The target is a DNA-packaging protein from Paenibacillus, possibly a single domain of it.

Target sequence: MMPTLEELKGYLRVDGSEDDSNLALLLAAAKDYLFNAGVPEQTSALYKLAIMRFVSVQHENKGPDVKADPSLTSMIWQLKSFAPIQ

Starting binder: SSKADKKLIKKAKKIMNKLIKVVDKGEDISEELLNEVIDILTEMMSIDDKRLQKLIILFFFIAEDYKKTGSKVVQEALKETLQNIIAVGNQL

Here is the predicted structure of the unmutated complex.
Amino acid sequence: MMPTLEELKGYLRVDGSEDDSNLALLLAAAKDYLFNAGVPEQTSALYKLAIMRFVSVQHENKGPDVKADPSLTSMIWQLKSFAPIQ
Amino acid sequence: SSKADKKLIKKAKKIMNKLIKVVDKGEDISEELLNEVIDILTEMMSIDDKRLQKLIILFFFIAEDYKKTGSKVVQEALKETLQNIIAVGNQL
């Protein structure tokens, strides 16, 4: 399950709607990135957090490679290694 | 795993379940409780199991996100990671 735009904006501490279309594009990019890394969309709070972490890295740091983020890498490992929790 | 490892795991489960109960109630996690969980998981890093150690490190990353954001999504991710730590601990 994808985070809502409001959940994402709360996580990022973004006010207003100025960034809504850019954040929506980043959510779509995050979903594609995780899918290509072997993590399909799933019902999991960790999946939502991994999506939001990807968006945070891309939104706040236009230069850094998301593959270098140790937190996101660790989340992907758990998502691939353990079944979703209901 | 050793007799000491099993005793540490049992102690840690009690503390981890305290945090899980707070999340289940929808309450904010106090800094004191979060630090208590961090401390017992730090002790558990002495247990020679790679899966357990990787899960504990992930918990530390998520705890840092929680300190910055206070997000309910992050809170639920803390719970999810603790449940996997408990599950691995049950196998040891």

All structures and binding effects here are computed predictions, not measurements.

In round 1, following N84F in binder helix 4, the complex showed improved predicted binding. Asn84 had rested against target Phe82, whereas the new ring lay against target Gln78, and binder Glu80 lost its packing against target Leu46. The larger side chain may have buried more surface. This became the working design.

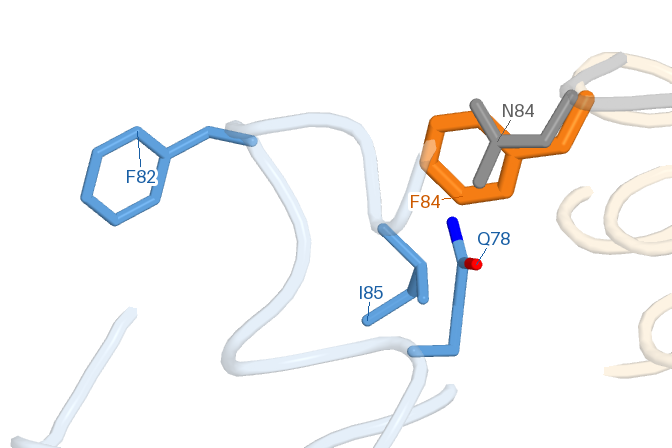
N84F near target Gln78, Phe82 and Ile85, with the old side chain gray, the new one orange and target residues blue. Dashes in these pictures mark polar contacts in a single prediction; the text follows the consensus of the predictions, so the two can differ.

With K54T/L55F/E80L in round 2, predicted binding went down sharply. In helix 3, binder Lys54 and Leu55 had both met target Trp77, while Glu80 had hydrogen-bonded to target Ser44 and the backbone of Ala45 and Leu46. A leucine side chain cannot make those bonds, but the variant could not be placed reliably, so the cause stayed open.

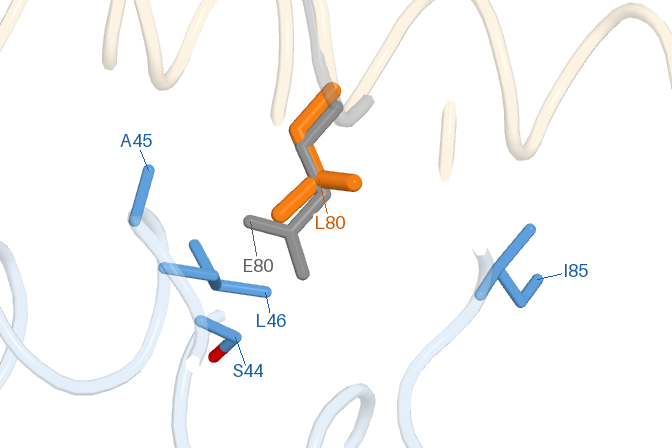
E80L beside target Ser44, Ala45 and Leu46.

In round 3, the modelled grip of the L55F/L58A/V73A variant loosened greatly. Binder Leu58 had sat among target Leu46, Ser74, Met75 and Gln78, and binder Val73 against target Glu7, Lys48 and Met52. Both alanines kept only glancing contacts, probably leaving gaps, while binder Phe55 traded target Trp77 for Phe82.

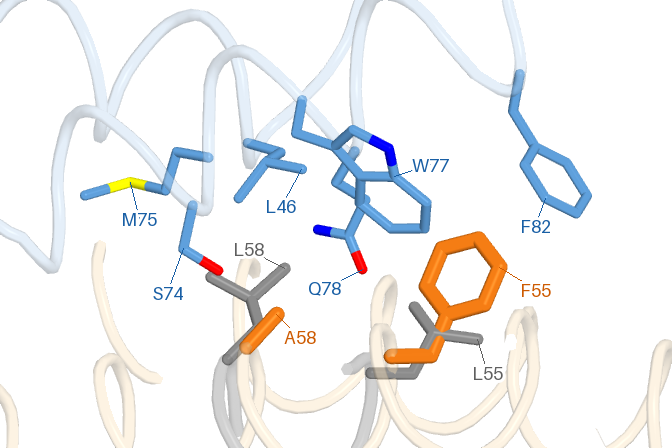
L58A and L55F with target Ser74, Trp77, Gln78 and Phe82.

Following R51K in round 4, predicted binding was essentially unchanged. Either long, positive side chain lay against target Trp77 from helix 3, and the working design kept arginine.

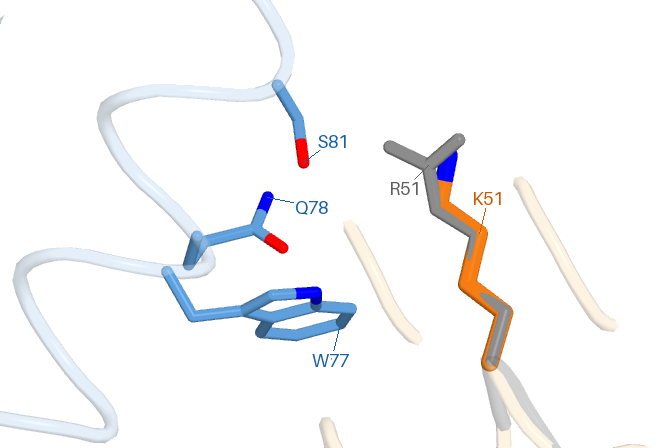
R51K near target Trp77 and Gln78.

Round 5 brought L58N/K67Y/S71N, and predicted binding went up. Where leucine had offered only packing, binder Asn58 hydrogen-bonded to target Ser74 and Gln78, and binder Thr81 also gained a bond to that glutamine. Binder position 67 made no lasting contact either way, while loop residue Asn71 grazed target Glu7 and Gly10 as well as Tyr11 and Met52. The new bonds are a plausible explanation, though no edit was isolated. All three were carried forward.

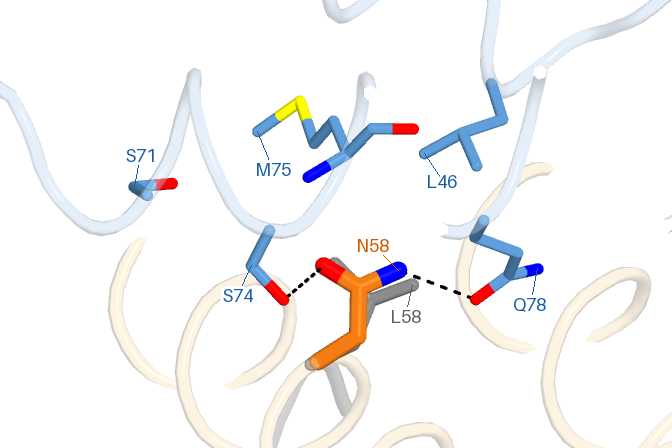
L58N among target Ser74, Met75 and Gln78.

In round 6, the computed grip of V73M/V74L/F84I loosened greatly. Along helix 4, binder Met73 gave up target Lys48 and Leu49 for Glu7, binder Leu74 kept valine's partners, and binder Ile84 added target Gln78 to Phe82 and Ile85. The longer side chains may have fitted the two valine sites poorly, but the contacts hardly explain so large a drop.

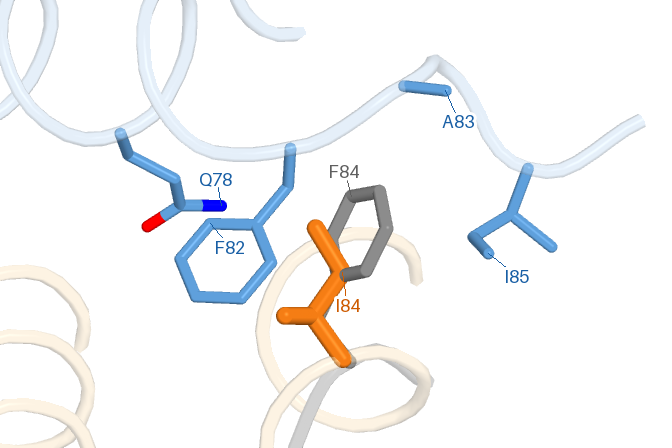
F84I with target Gln78, Phe82 and Ile85.

Following V74S in round 7, the complex showed impaired predicted binding. Binder Val74 had nestled against target Tyr11 and Leu49, which serine scarcely reached. This lone edit suggests that the patch needs more nonpolar surface than serine offers.

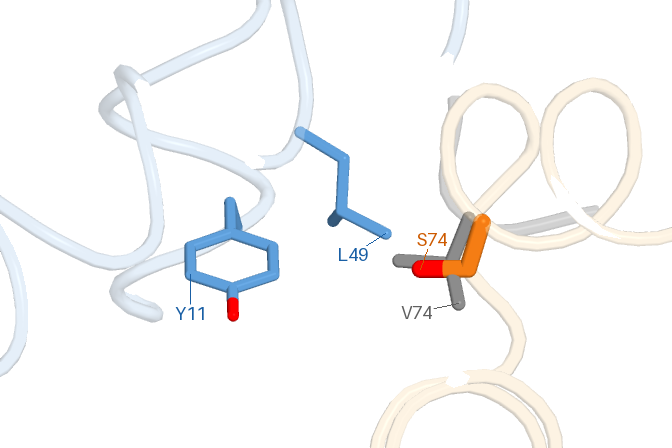
V74S beside target Tyr11 and Leu49.

With R51Y/D65W/N71R in round 8, predicted binding fell steeply. Binder Arg51 and Asn71 had made only light contacts, but Asp65 in helix 3 had both leaned on and hydrogen-bonded to target Tyr11. Replacing that small acid with a bulky ring is a likely culprit, though no dependable model of the complex emerged.

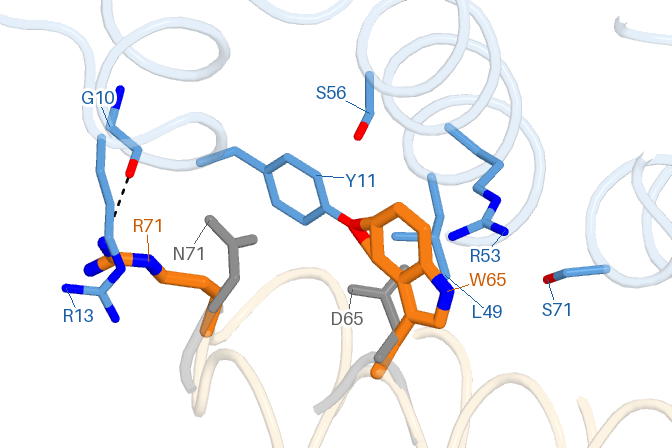
D65W and N71R near target Tyr11, Arg13 and Arg53.

In round 9, the modelled grip of N58T/F61Y/L82A tightened. Binder Thr58 exchanged asparagine's hydrogen bonds for one to the backbone of target Ser74, and sat against both Ser74 and Gln78. Binder Tyr61 kept phenylalanine's contacts with target Pro70, Ser71 and Ser74, and binder position 82 had no consistent target partner before or after. Threonine's hydroxyl and methyl may suit this partly polar site, although the credit cannot be divided. All three edits entered the working design.

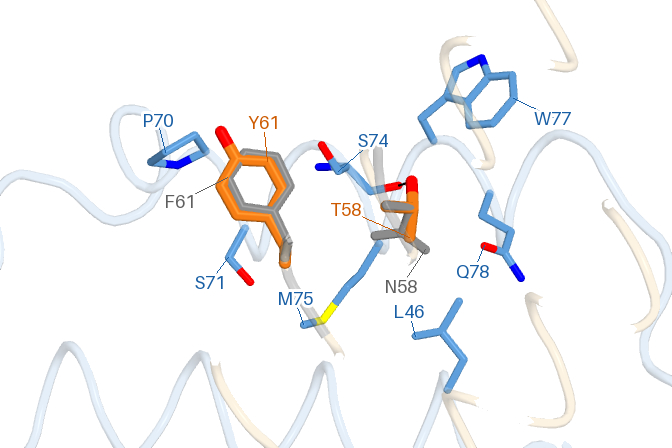
N58T and F61Y with target Pro70, Ser71, Ser74 and Gln78.

Following R51K/K54R/T81V in round 10, predicted binding was impaired. Binder positions 51 and 54 stayed against target Phe82 and Trp77, respectively. In helix 4, Val81 met target Leu46 but lacked the hydroxyl through which threonine had bonded to target Gln78, and binder Thr58 lost its backbone bond too. Those polar losses may account for the decline.

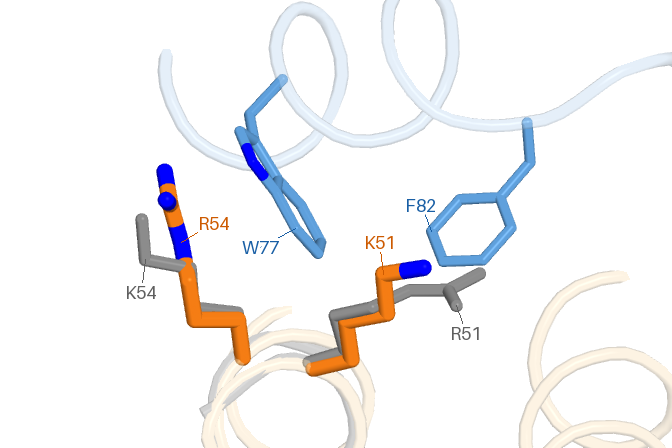
K54R and R51K beside target Trp77 and Phe82.

With T58D in round 11, predicted binding went down. Aspartate replaced threonine's bond to the target backbone with bonds to target Ser74 and Gln78, much like asparagine, and also touched target Met75. Elsewhere, binder Glu80 lost its bond to target Ser44. Partly burying a charge may have cost more than the new bonds repaid.

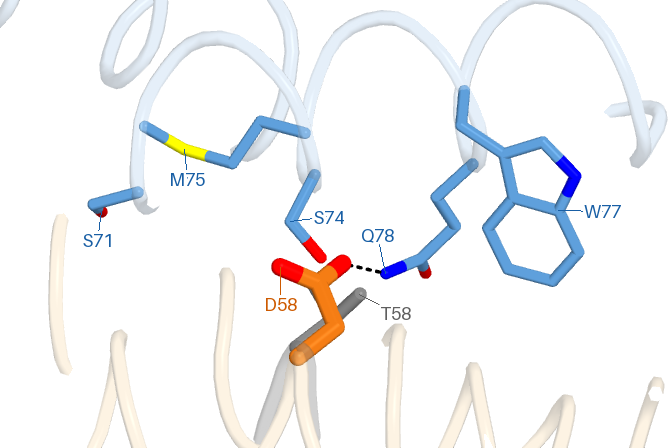
T58D among target Ser74, Met75 and Gln78.

In round 12, the computed grip of R51Y/V74L/V88M loosened greatly. Binder Tyr51 added target Trp77 to Phe82, binder Met88 stayed on that phenylalanine, and binder Leu74 still met target Tyr11 and Leu49. However, binder Thr69 and Asn71 lost their packing against that tyrosine. Both variants containing V74L fared badly, which suggests crowding, though it was never tested alone.

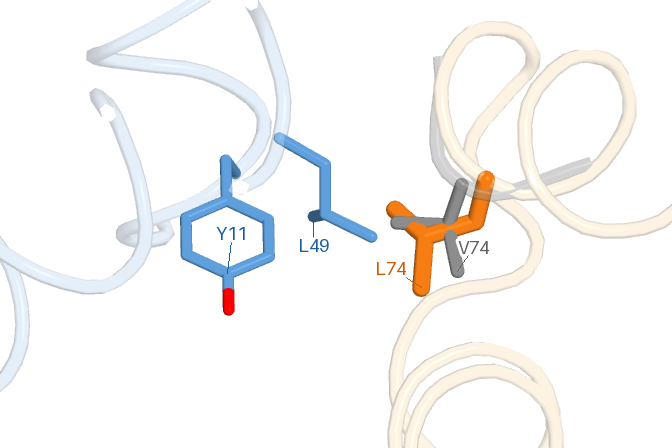
V74L beside target Tyr11 and Leu49.

Following I57H/K68W/A77L in round 13, the complex showed severely impaired predicted binding. Binder His57 remained marginal, and Trp68 lost lysine's backbone hydrogen bond with target Arg13. In helix 4, Ala77 had fitted against target Ala45, Leu46 and Leu49, but leucine lost the Leu46 contact. The whole binder shifted, taking its Lys54 and Leu55 off target Trp77, perhaps because the alanine site had no room to spare.

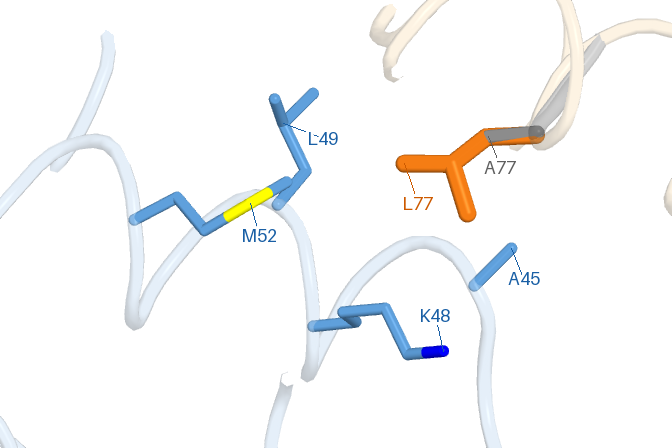
A77L near target Ala45, Lys48 and Leu49, with the old binder laid onto the new pose.

With R51K in round 14, predicted binding more or less stayed put. Binder Arg51 had rested on target Phe82, whereas lysine only brushed target Trp77, so that arginine contact seemed to matter little. The edit was not kept.

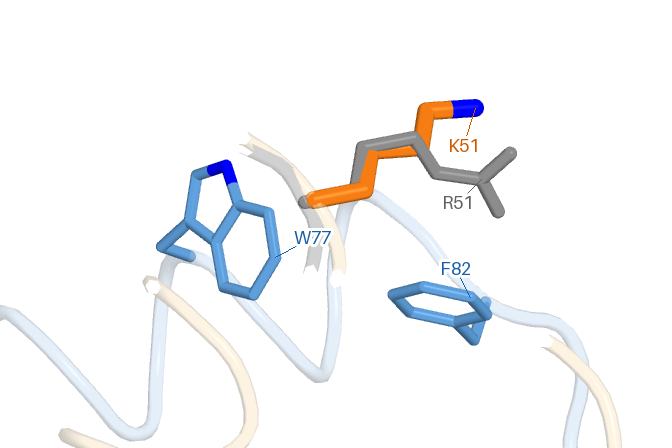
R51K near target Trp77 and Phe82.

In round 15, the predicted grip of R51W/D65R/T81Y loosened drastically. The original binder residues had engaged target Phe82, Tyr11 and Gln78, respectively, the latter two through hydrogen bonds. The variant had no trustworthy placement, but added bulk and a charge reversal near target Arg53 could both have hurt.

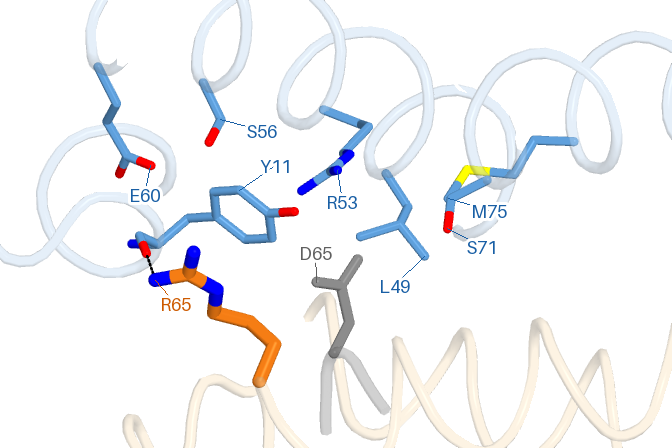
D65R with target Tyr11, Leu49 and Arg53.

With D65Y/E76K/E80R in round 16, predicted binding went far down. Binder Glu76 had only skimmed target Ala45, but the edits also removed the acids that bonded to target Tyr11 and to target Ser44 through Leu46. Those losses probably mattered more, though the variant's position was too uncertain to assign new contacts.

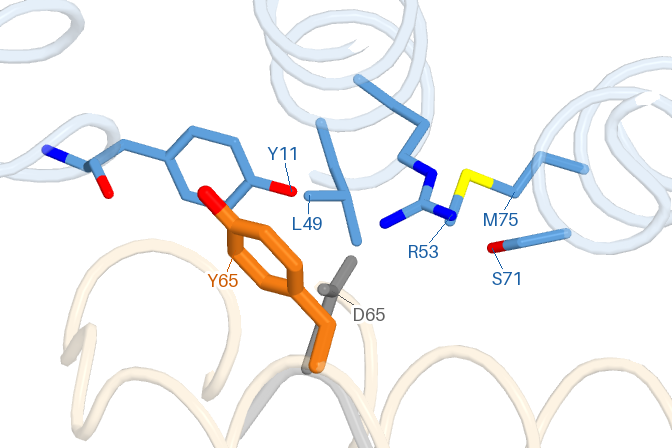
D65Y near target Tyr11 and Arg53, with the variant laid onto the earlier design's pose.

The best design was therefore the one from round 9, carrying L58T/F61Y/K67Y/S71N/L82A/N84F. It was predicted to bind far better than the start, through a confidently modelled interface.

Final binder: SSKADKKLIKKAKKIMNKLIKVVDKGEDISEELLNEVIDILTEMMSIDDKRLQKLIITFFYIAEDYYKTGNKVVQEALKETAQFIIAVGNQL

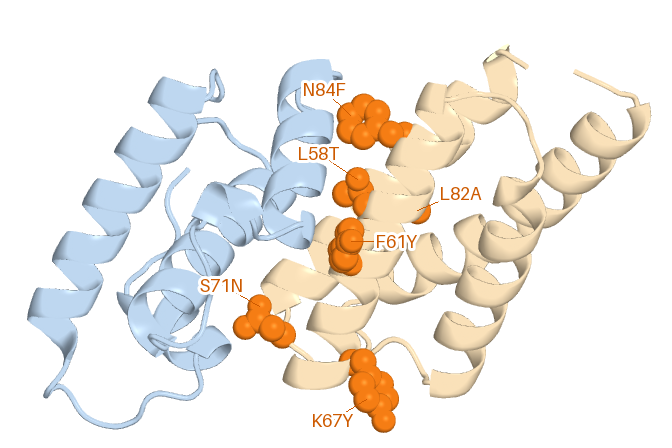
The final complex, with the target pale blue, the binder pale orange and side chains that differ from the start as orange spheres.

The predictions favor a binder that meets this target with helices 3 and 4, using closely fitted nonpolar side chains. That means binder Val73, Val74 and Ala77 around target Leu49, with Val74 also against target Tyr11. Binder Lys54 and Leu55 cover target Trp77, and an aromatic ring at binder position 61 covers target Pro70. Binder Phe84, the only gain traced to a single edit, joins Val88 at target Phe82.

They also favor specific polar partners: binder Asp65 for target Tyr11, Lys68 for target Arg13, Glu80 for target Ser44 and the adjoining backbone, Thr81 for target Gln78, and a small, neutral hydrogen-bonding residue such as Thr58 for target Ser74. Arginine and lysine serve about equally at binder position 51.

The clearest things to avoid in the binder are serine at 74 and aspartate at 58, each of which lowered predicted binding alone. Combined edits argue, less directly, against extra bulk at 74 or 77, alanine at 58 or 73, and replacing Asp65, Glu80 or Thr81.